# A small helical binder meets a saccharopine dehydrogenase domain

A lone phenylalanine stands out in this binding site, on a helix just past a long loop. The target is a saccharopine dehydrogenase NADP-binding domain-containing protein from Pseudomonadota, and the binder is a 63-residue miniprotein with three helices. Every complex described here is a computer model, and every outcome is a prediction drawn from those models, with nothing measured.

The target sequence: MTQARNVLVYGASGYTGKLVAESLAQREMPFYMAGRSLDRLQNALAVVEERHGQQVDAELVTVNHNLGELVELLQRLQIKVLINNVGPFMQLGWPVVDACLEAGVHYLDTTGEQDWTAAIGDKYGAAFAAKNLLLSPANSFMWAAGALAAEVVLETP

The starting binder: MEELYRIDREALRAIREGGPSREAKLRDLIRQLEAELAEISKTQSPDSDEVVIAKAMIILLSN

A model of the two together, with the target as the first chain:
Amino acid sequence: MTQARNVLVYGASGYTGKLVAESLAQREMPFYMAGRSLDRLQNALAVVEERHGQQVDAELVTVNHNLGELVELLQRLQIKVLINNVGPFMQLGWPVVDACLEAGVHYLDTTGEQDWTAAIGDKYGAAFAAKNLLLSPANSFMWAAGALAAEVVLETP
Amino acid sequence: MEELYRIDREALRAIREGGPSREAKLRDLIRQLEAELAEISKTQSPDSDEVVIAKAMIILLSN
């Protein structure tokens, strides 16, 4: 049975985006890596493949950070789940959430920003629920674990 | 979908509250997600929304 490429990692070239991509690769889920710069995406994929130890089933796509292009991309690629890694979320997250709602895409993000978590729940929660779409901010366990690891390294001689 | 929503809300609470039991709470929620994924997979394709969501939630919470 052929599995479609249903997941898009937005902001895939950043620190958290690469961790998400590596985790998807370990679970053998095909995905897209999306961002503004093809060069950065190519470098990010190389890093993920080095960490994973083998080729990764990812496709690279470029998109500018605006509602219209995000909606077009999500619809054209038939995305089911978007994982947003582009912060600061209170400033940059709105067009991504809007695009997911318009395109009928489930939204998850890796924010540590509690004001963002509350704001999108208040503004978008009912609309996502009406469409049977998941709105899941603050899967920040990855950020918290990464922050703790970095803090320990800095405090250890 | 309702079970996935419930698990999502409980995971958010555990992450936000932190504390000494956070890891145990998240591990239990991941076990519930794995069980829910196994159940929905009996009748739904690997490309269905619920299957894809459950897998994505497990991946994000497991890191």

That phenylalanine is the target's Phe141, and the loop runs from Asn132 to Ser140. The binder's first helix lies along this loop, and its second pairs Glu34 with the target's Arg27. Its third helix covers the target's Val20, Val81, Ile83 and Leu108, while the binder's Asp47 and Asp49 meet a polar patch around the target's Asn6, Lys80 and His106. Each candidate carries substitutions in the binder and is compared with the baseline, the best design so far.

1. I15V is predicted to be harmless. The binder's Ile15, in the first helix, only grazes the target's Ala138, Asn139 and Ser140, and valine brushes Ala138 and Ala144 just as lightly. With so little contact, one carbon fewer seems to matter little. The baseline stays.

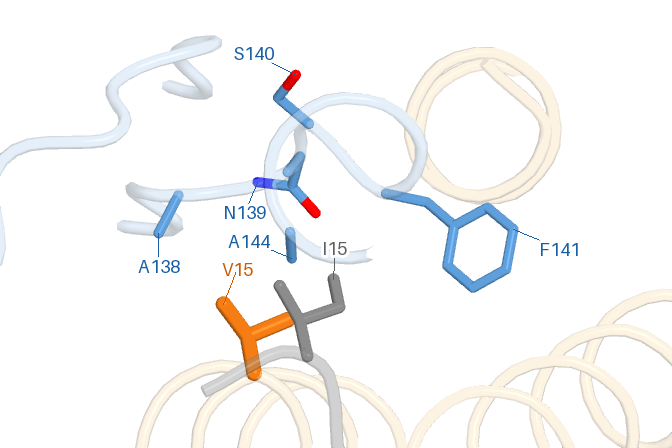
I15V beside the target's Ala138, Asn139, Ser140 and Ala144, with the old side chain in gray, the new one in orange and target residues in blue. Throughout, dashed lines are the polar contacts of just the one model drawn; the text follows the consensus of the predictions, so the two can differ.

2. Y5T leaves predicted binding about the same. Tyr5, early in the first helix, rests against the target's Leu133 and Leu134 and hydrogen-bonds to the Leu133 backbone. Threonine keeps only a faint touch on Leu134, which suggests that tyrosine's contacts add little on balance. Tyr5 remains.

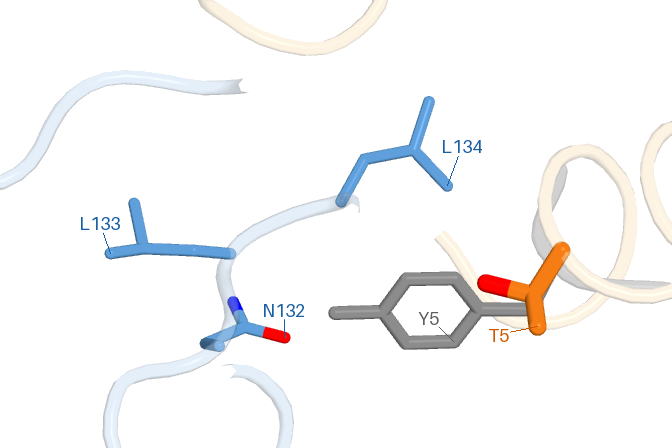
Y5T next to the target's Asn132, Leu133 and Leu134.

3. Y5F is expected to enhance affinity. Removing the hydroxyl gives up the backbone hydrogen bond, but the ring now lies against the target's Asn132 as well as Leu133 and Leu134. A hydroxyl must shed water to enter an interface, so a plain ring may suit this leucine-lined spot better. This candidate becomes the baseline.

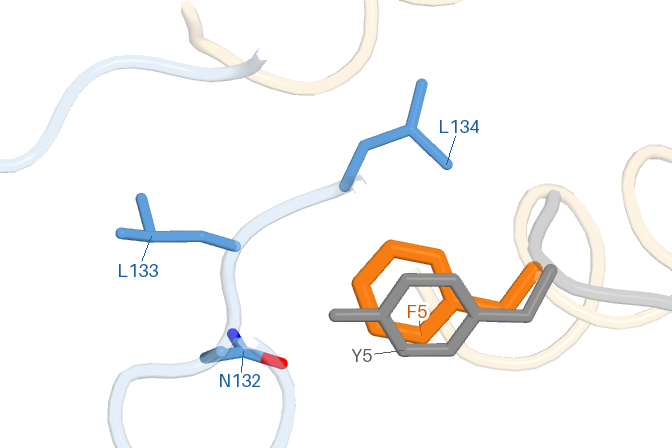
Y5F with the target's Asn132, Leu133 and Leu134.

4. With M1Q and N63Y together, predicted binding is much weaker. At one end of the binder, glutamine loses methionine's glancing contact with the target's His106 and Asn132. At the other, tyrosine trades a hydrogen bond to the target's Ser23 for contact with Thr16, Leu19, Val20 and Thr110. The binder moves, pulling Phe5 and Asp8 off the target's Leu134. Making room for the ring may be the cause, but neither substitution is tested alone, and both are dropped.

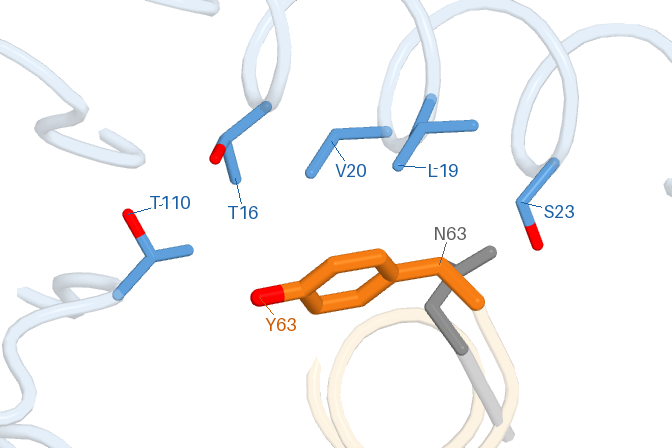
N63Y among the target's Thr16, Leu19, Val20, Ser23 and Thr110, with the old binder superimposed on the new pose.

5. The pair F5Y and L12A is predicted to be harmless. Tyrosine regains its hydrogen bond to the target's Leu133 backbone, while alanine, further along the first helix, loses leucine's contact with the target's Thr117. Going back to tyrosine might have been expected to cost something, so either L12A offsets it or phenylalanine's edge is not robust. The baseline keeps Phe5 and Leu12.

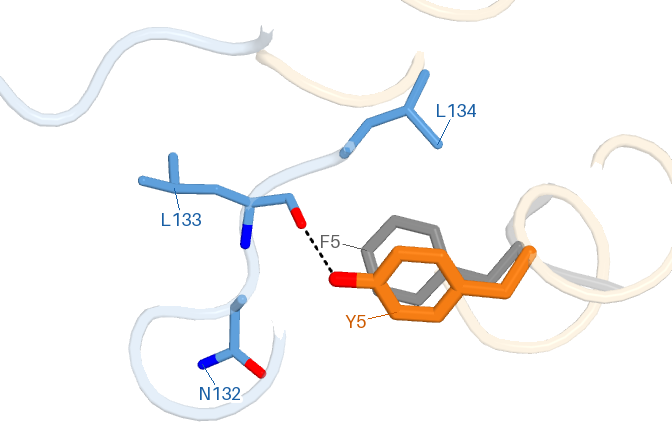
F5Y alongside the target's Asn132, Leu133 and Leu134.

6. I15R is predicted to impair binding. In this baseline Ile15 has no lasting hold on the target. Arginine reaches the backbone of the target's Ala138 with a hydrogen bond, but the binder settles differently. Since valine was tolerated here, the trouble may be arginine's length or charge. Ile15 stays.

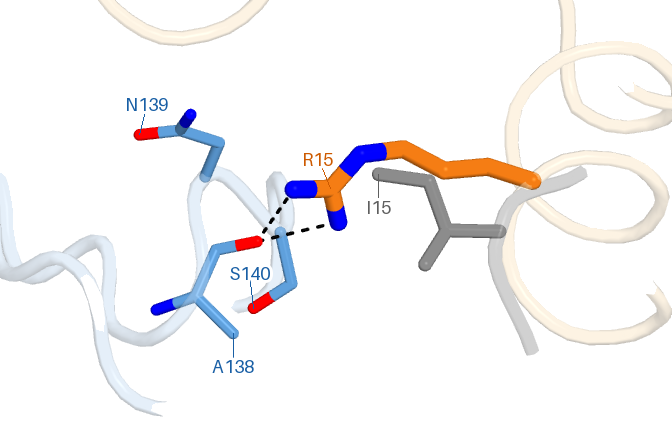
I15R near the target's Ala138, Asn139 and Ser140, with the old binder overlaid on the new pose.

7. R22K is expected to reduce affinity sharply. Neither arginine nor lysine at this position in the second helix makes a persistent contact with the target, and both are positively charged. The contacts do not explain the result, and the substitution is discarded.

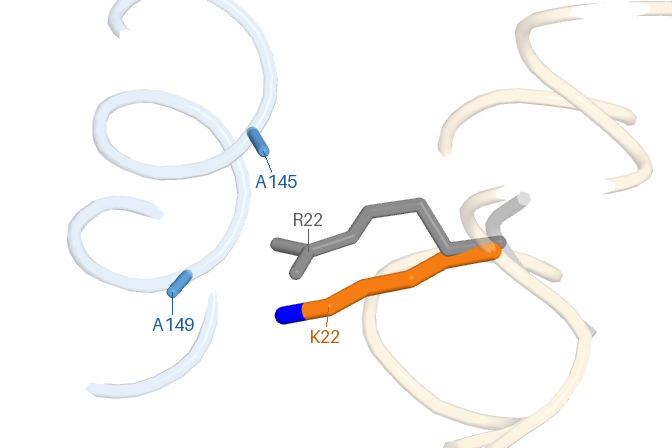
R22K and the target's Ala145 and Ala149, with the old binder superimposed on the new pose.

8. P46E is predicted to be very harmful. Pro46, in the loop before the third helix, touches the target's Gln3 and hydrogen-bonds to it through its backbone. Glutamate keeps the touch but loses the bond, and as the binder repositions, its Asp8 leaves the target's Leu134 and Ser136. Proline's rigidity may hold the loop in a useful shape, and it is retained.

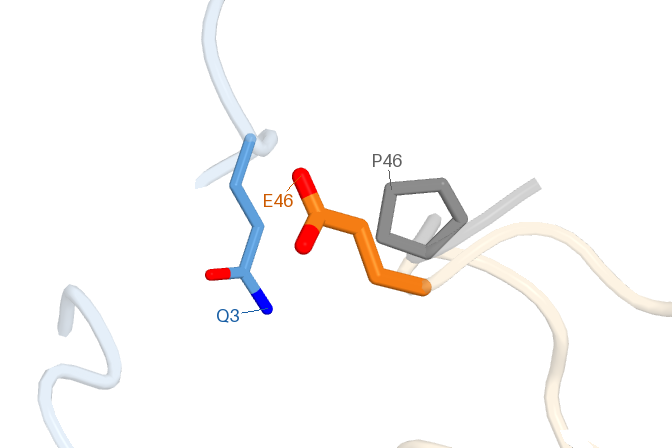
P46E beside the target's Gln3.

9. Predicted binding is far weaker with D49N. Asp49, at the start of the third helix, forms a salt bridge with the target's Lys80 and a hydrogen bond with His106. Asparagine is nearly the same size but neutral, and it only skims both residues. The binder is displaced, and Asp8 again loses its contacts. The negative charge appears to be what counts, so Asp49 stays.

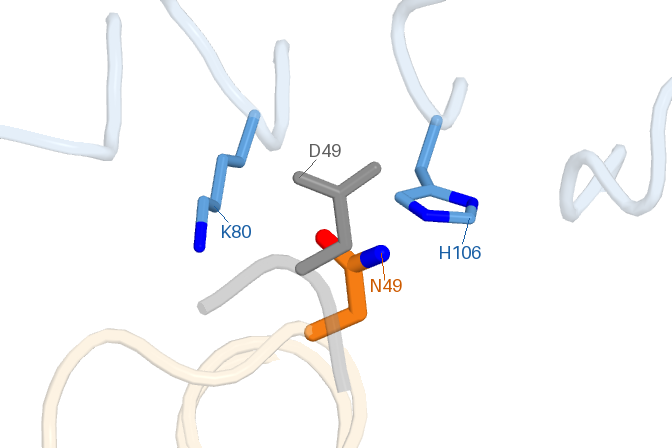
D49N facing the target's Lys80 and His106.

10. Combining L26Y and A56S is predicted to impair binding severely. In the second helix, Leu26 leans on the target's Phe141, whereas tyrosine meets Ser140. In the third, serine puts a hydroxyl where alanine sat lightly against the target's nonpolar Val81 and Leu108. The binder slides, and Phe5 comes away from the target's leucines. Either added polar group could be responsible, and neither is kept.

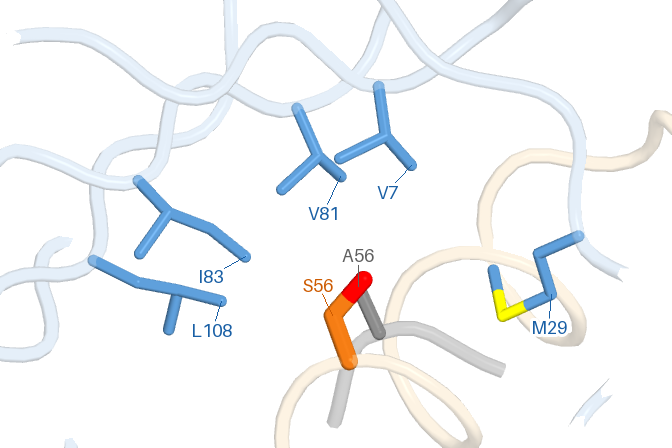
A56S near the target's Val7, Met29, Val81, Ile83 and Leu108.

11. E34K with D47V is expected to reduce affinity greatly. The modeled complex is too uncertain to read new contacts from. In the baseline, Glu34 pairs with the target's Arg27, which lysine would tend to repel. Asp47, in the loop, hydrogen-bonds to the target's Ala4 backbone and Asn6, which a valine side chain cannot do. Both are plausible causes, and the baseline stands.

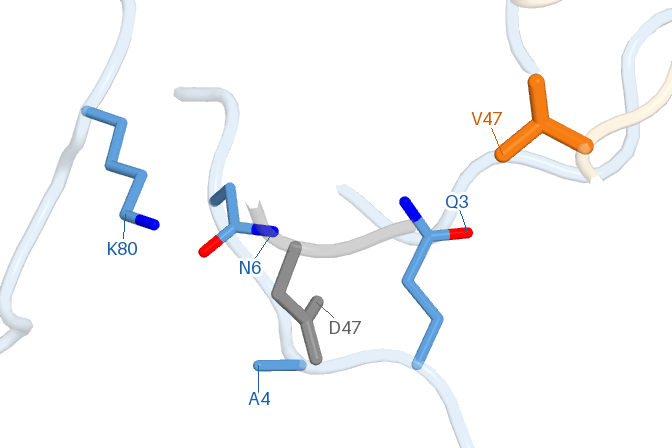
D47V near the target's Gln3, Ala4, Asn6 and Lys80, with the candidate placed on the earlier design's pose.

12. Together, M1R and K55E make predicted binding much weaker. Glutamate in the third helix keeps lysine's contact with the target's Met29 and adds a salt bridge to the target's Arg27. Arginine at the binder's tip leaves the target's His106 and Asn132 and only grazes Thr156. The binder reorients, taking Phe5 off Leu133 and Leu134. The new salt bridge does not rescue the pair, and both are set aside.

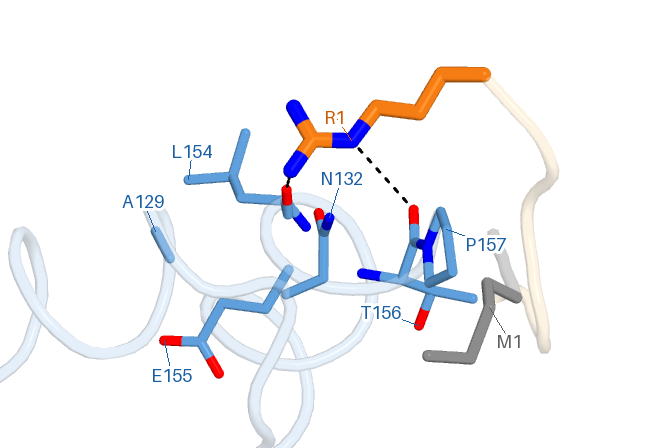
M1R with the target's Asn132, Glu155 and Thr156, the old binder overlaid on the new pose.

13. A11K with S48A is predicted to be helpful. Ala11, in the first helix, has no stable contact, but lysine hydrogen-bonds to the target's Ser136, Asn139 and Pro137 backbone. Position 48 only brushes the target's Lys80, as serine or alanine. Elsewhere, the binder's Met1, Asp49 and Ile53 gain packing, while Leu12 leaves the target's Thr117, Met57 leaves Leu134, and the Glu34 salt bridge opens. Lysine's reach into the loop is an appealing explanation, though the two substitutions are not separated. Both enter the new baseline.

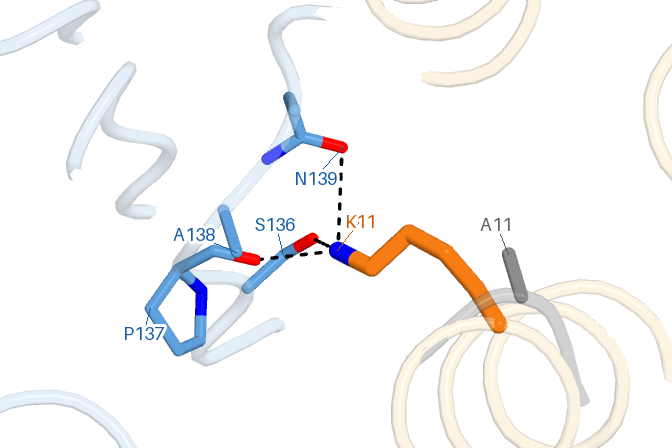
A11K at the target's Ser136, Pro137, Ala138 and Asn139.

14. R27I with L61I is predicted to be strongly harmful. The binder's Arg27, in the second helix, lies against the target's Phe141, a contact isoleucine does not maintain. Leu61, late in the third helix, nestles against the target's Asn139 and shares a backbone hydrogen bond with it, while isoleucine hardly reaches it. The binder changes position. Either loss could matter, as could isoleucine's branching close to the helix backbone. Neither substitution is carried forward.

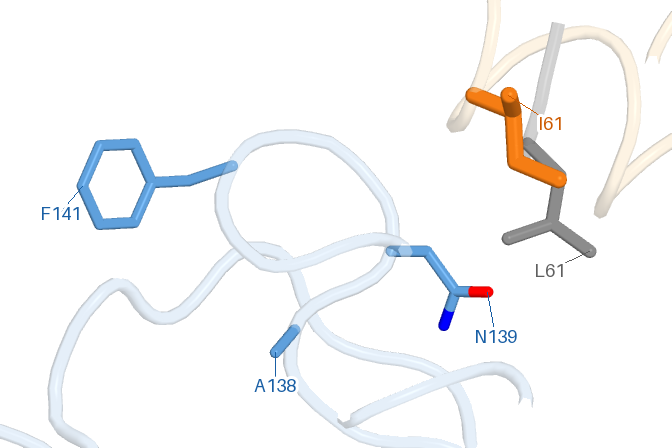
L61I by the target's Ala138, Asn139 and Phe141.

15. Predicted binding holds steady with D47N and I53V. Asparagine preserves aspartate's hydrogen bonds to the target's Ala4, Asn6 and Lys80 and adds one to the Thr2 backbone. Valine, in the third helix, still meets the target's His106 and Leu134. Unlike position 49, position 47 seems to need hydrogen bonding more than charge. With no gain, the baseline is unchanged.

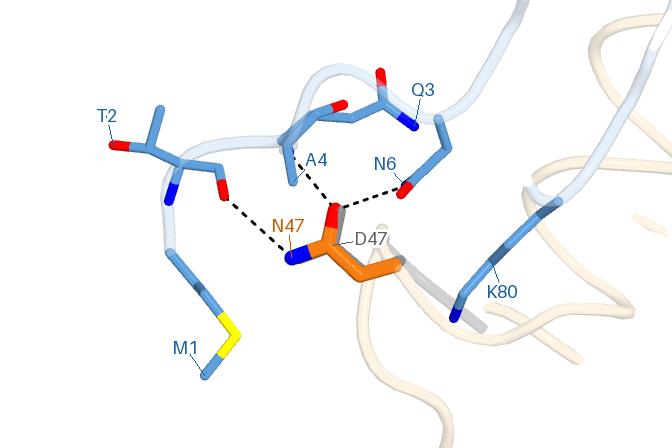
D47N among the target's Thr2, Gln3, Ala4, Asn6 and Lys80.

16. M57F plus L61A is expected to reduce affinity substantially. Met57, in the third helix, loosely borders the target's Leu108, Leu134, Ser136 and Asn139. Phenylalanine instead lands on Leu148 and Val152 as the binder moves. Alanine loses Leu61's hold on the target's Asn139, and Asp8 parts from Leu134 and Ser136. Added bulk at one position or lost bulk at the other could explain this, and both are rejected.

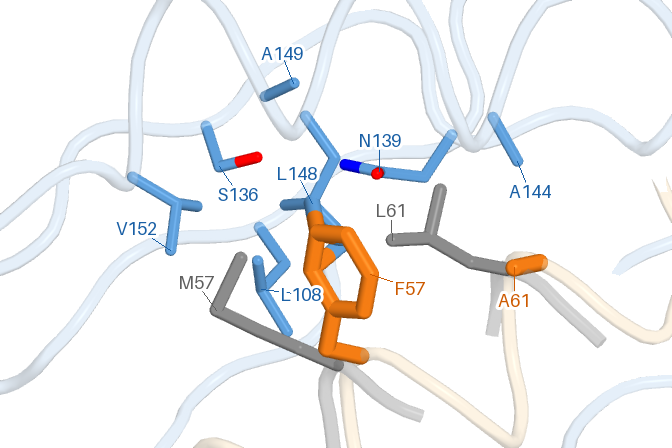
M57F and L61A with the target's Leu108, Ser136, Asn139, Leu148 and Val152.

17. V52A is predicted to impair binding badly. Val52, in the third helix, fits against the target's Asn6, Met29 and Val81. With alanine, no reliable binding arrangement emerges. Removing two methyl groups probably leaves a gap where the interface needs a close fit, so valine stays.

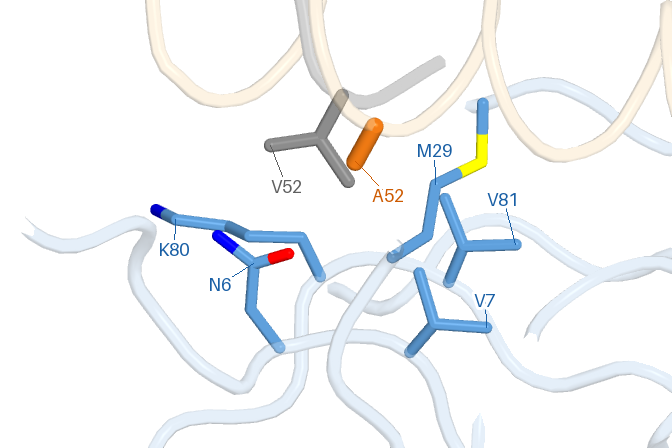
V52A near the target's Asn6, Met29, Lys80 and Val81.

18. For L26Q, predicted binding is much weaker. Leu26 rests on the target's Phe141 and Ala144, and glutamine holds neither. The binder adopts another position, restoring the Glu34 salt bridge but breaking Asp8's contacts with the target's Leu134 and Ser136. This nonpolar patch seems to prefer leucine's hydrocarbon to an amide, in keeping with the earlier candidate that carried tyrosine here. Leu26 is kept.

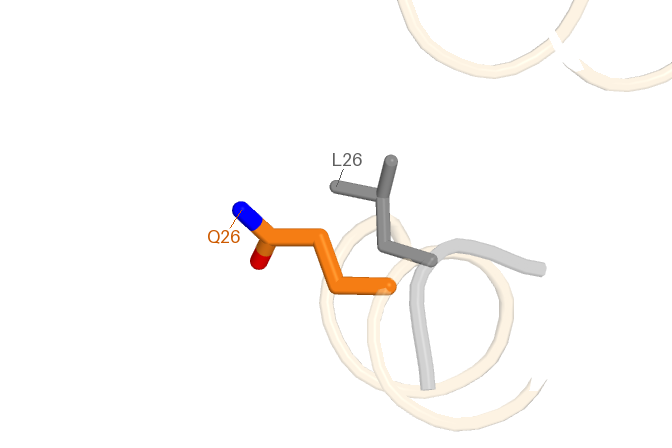
L26Q with the old binder superimposed on the new pose and no target residue close enough to show.

19. D8S with E23F is predicted to be harmful. Serine, in the first helix, retains the hydrogen bond to the target's Ser136 but loses aspartate's packing against that residue and Leu134. In the second helix, Glu23 lies along the target's Phe141, whereas phenylalanine turns to Ala144 and Leu148. The new nonpolar contacts apparently do not make up for the losses, though the blame cannot be divided. The baseline stays.

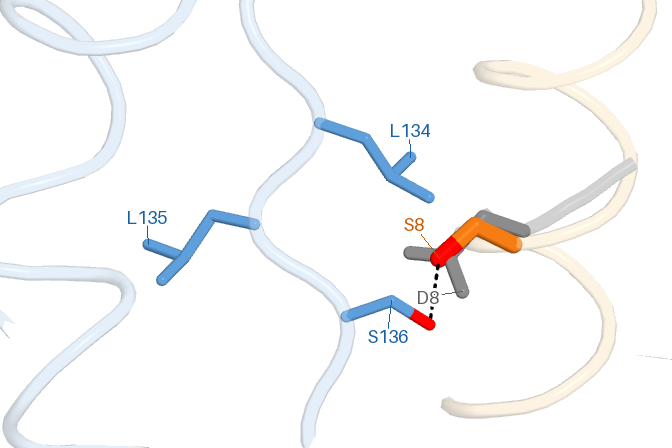
D8S beside the target's Leu134, Leu135 and Ser136.

The best design overall is candidate 13, which carries Y5F, A11K and S48A. Its modeled interface is confident, and it is predicted to bind more strongly than the starting binder.

The final binder: MEELFRIDREKLRAIREGGPSREAKLRDLIRQLEAELAEISKTQSPDADEVVIAKAMIILLSN

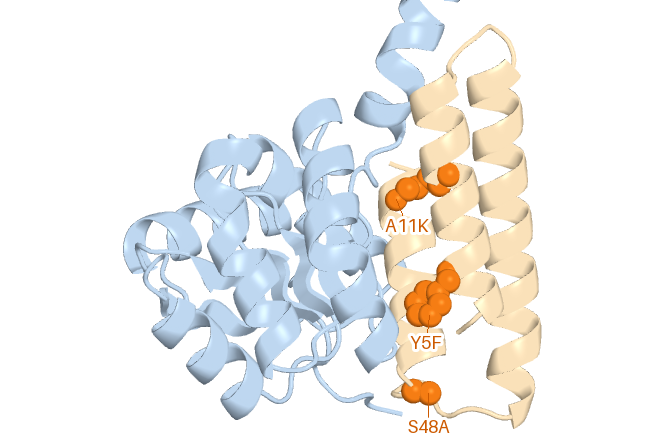
The final complex, with the target in pale blue, the binder in pale orange and the side chains that differ from the start as orange spheres.

The predictions favor a binder that holds several patches of this target at once. The clearest preferences, each from a single substitution, are a negative charge at binder position 49 for the target's Lys80, valine's bulk at 52 against Met29 and Val81, a nonpolar leucine at 26 against Phe141, and proline at 46 beside Gln3. Arg22 is also preferred, for reasons the contacts do not reveal. Position 47 appears to want a hydrogen-bonding side chain, either aspartate or asparagine.

Along the target's long loop, the models favor phenylalanine at binder position 5, with some doubt, and lysine at 11 in company with alanine at 48. Asp8 and Leu61 look worth keeping for their contacts with the target's Ser136 and Asn139, though each is changed only as part of a pair. The binder's Ile59 and Leu60 cover the target's Leu24, Val20, Ile83 and Leu108, but are untested.

The predictions argue against neutralizing position 49, shrinking 52, making 26 polar or putting arginine at 15. They also disfavor candidates that gain a local contact while moving the whole binder, often pulling its first helix away from the target's Leu134.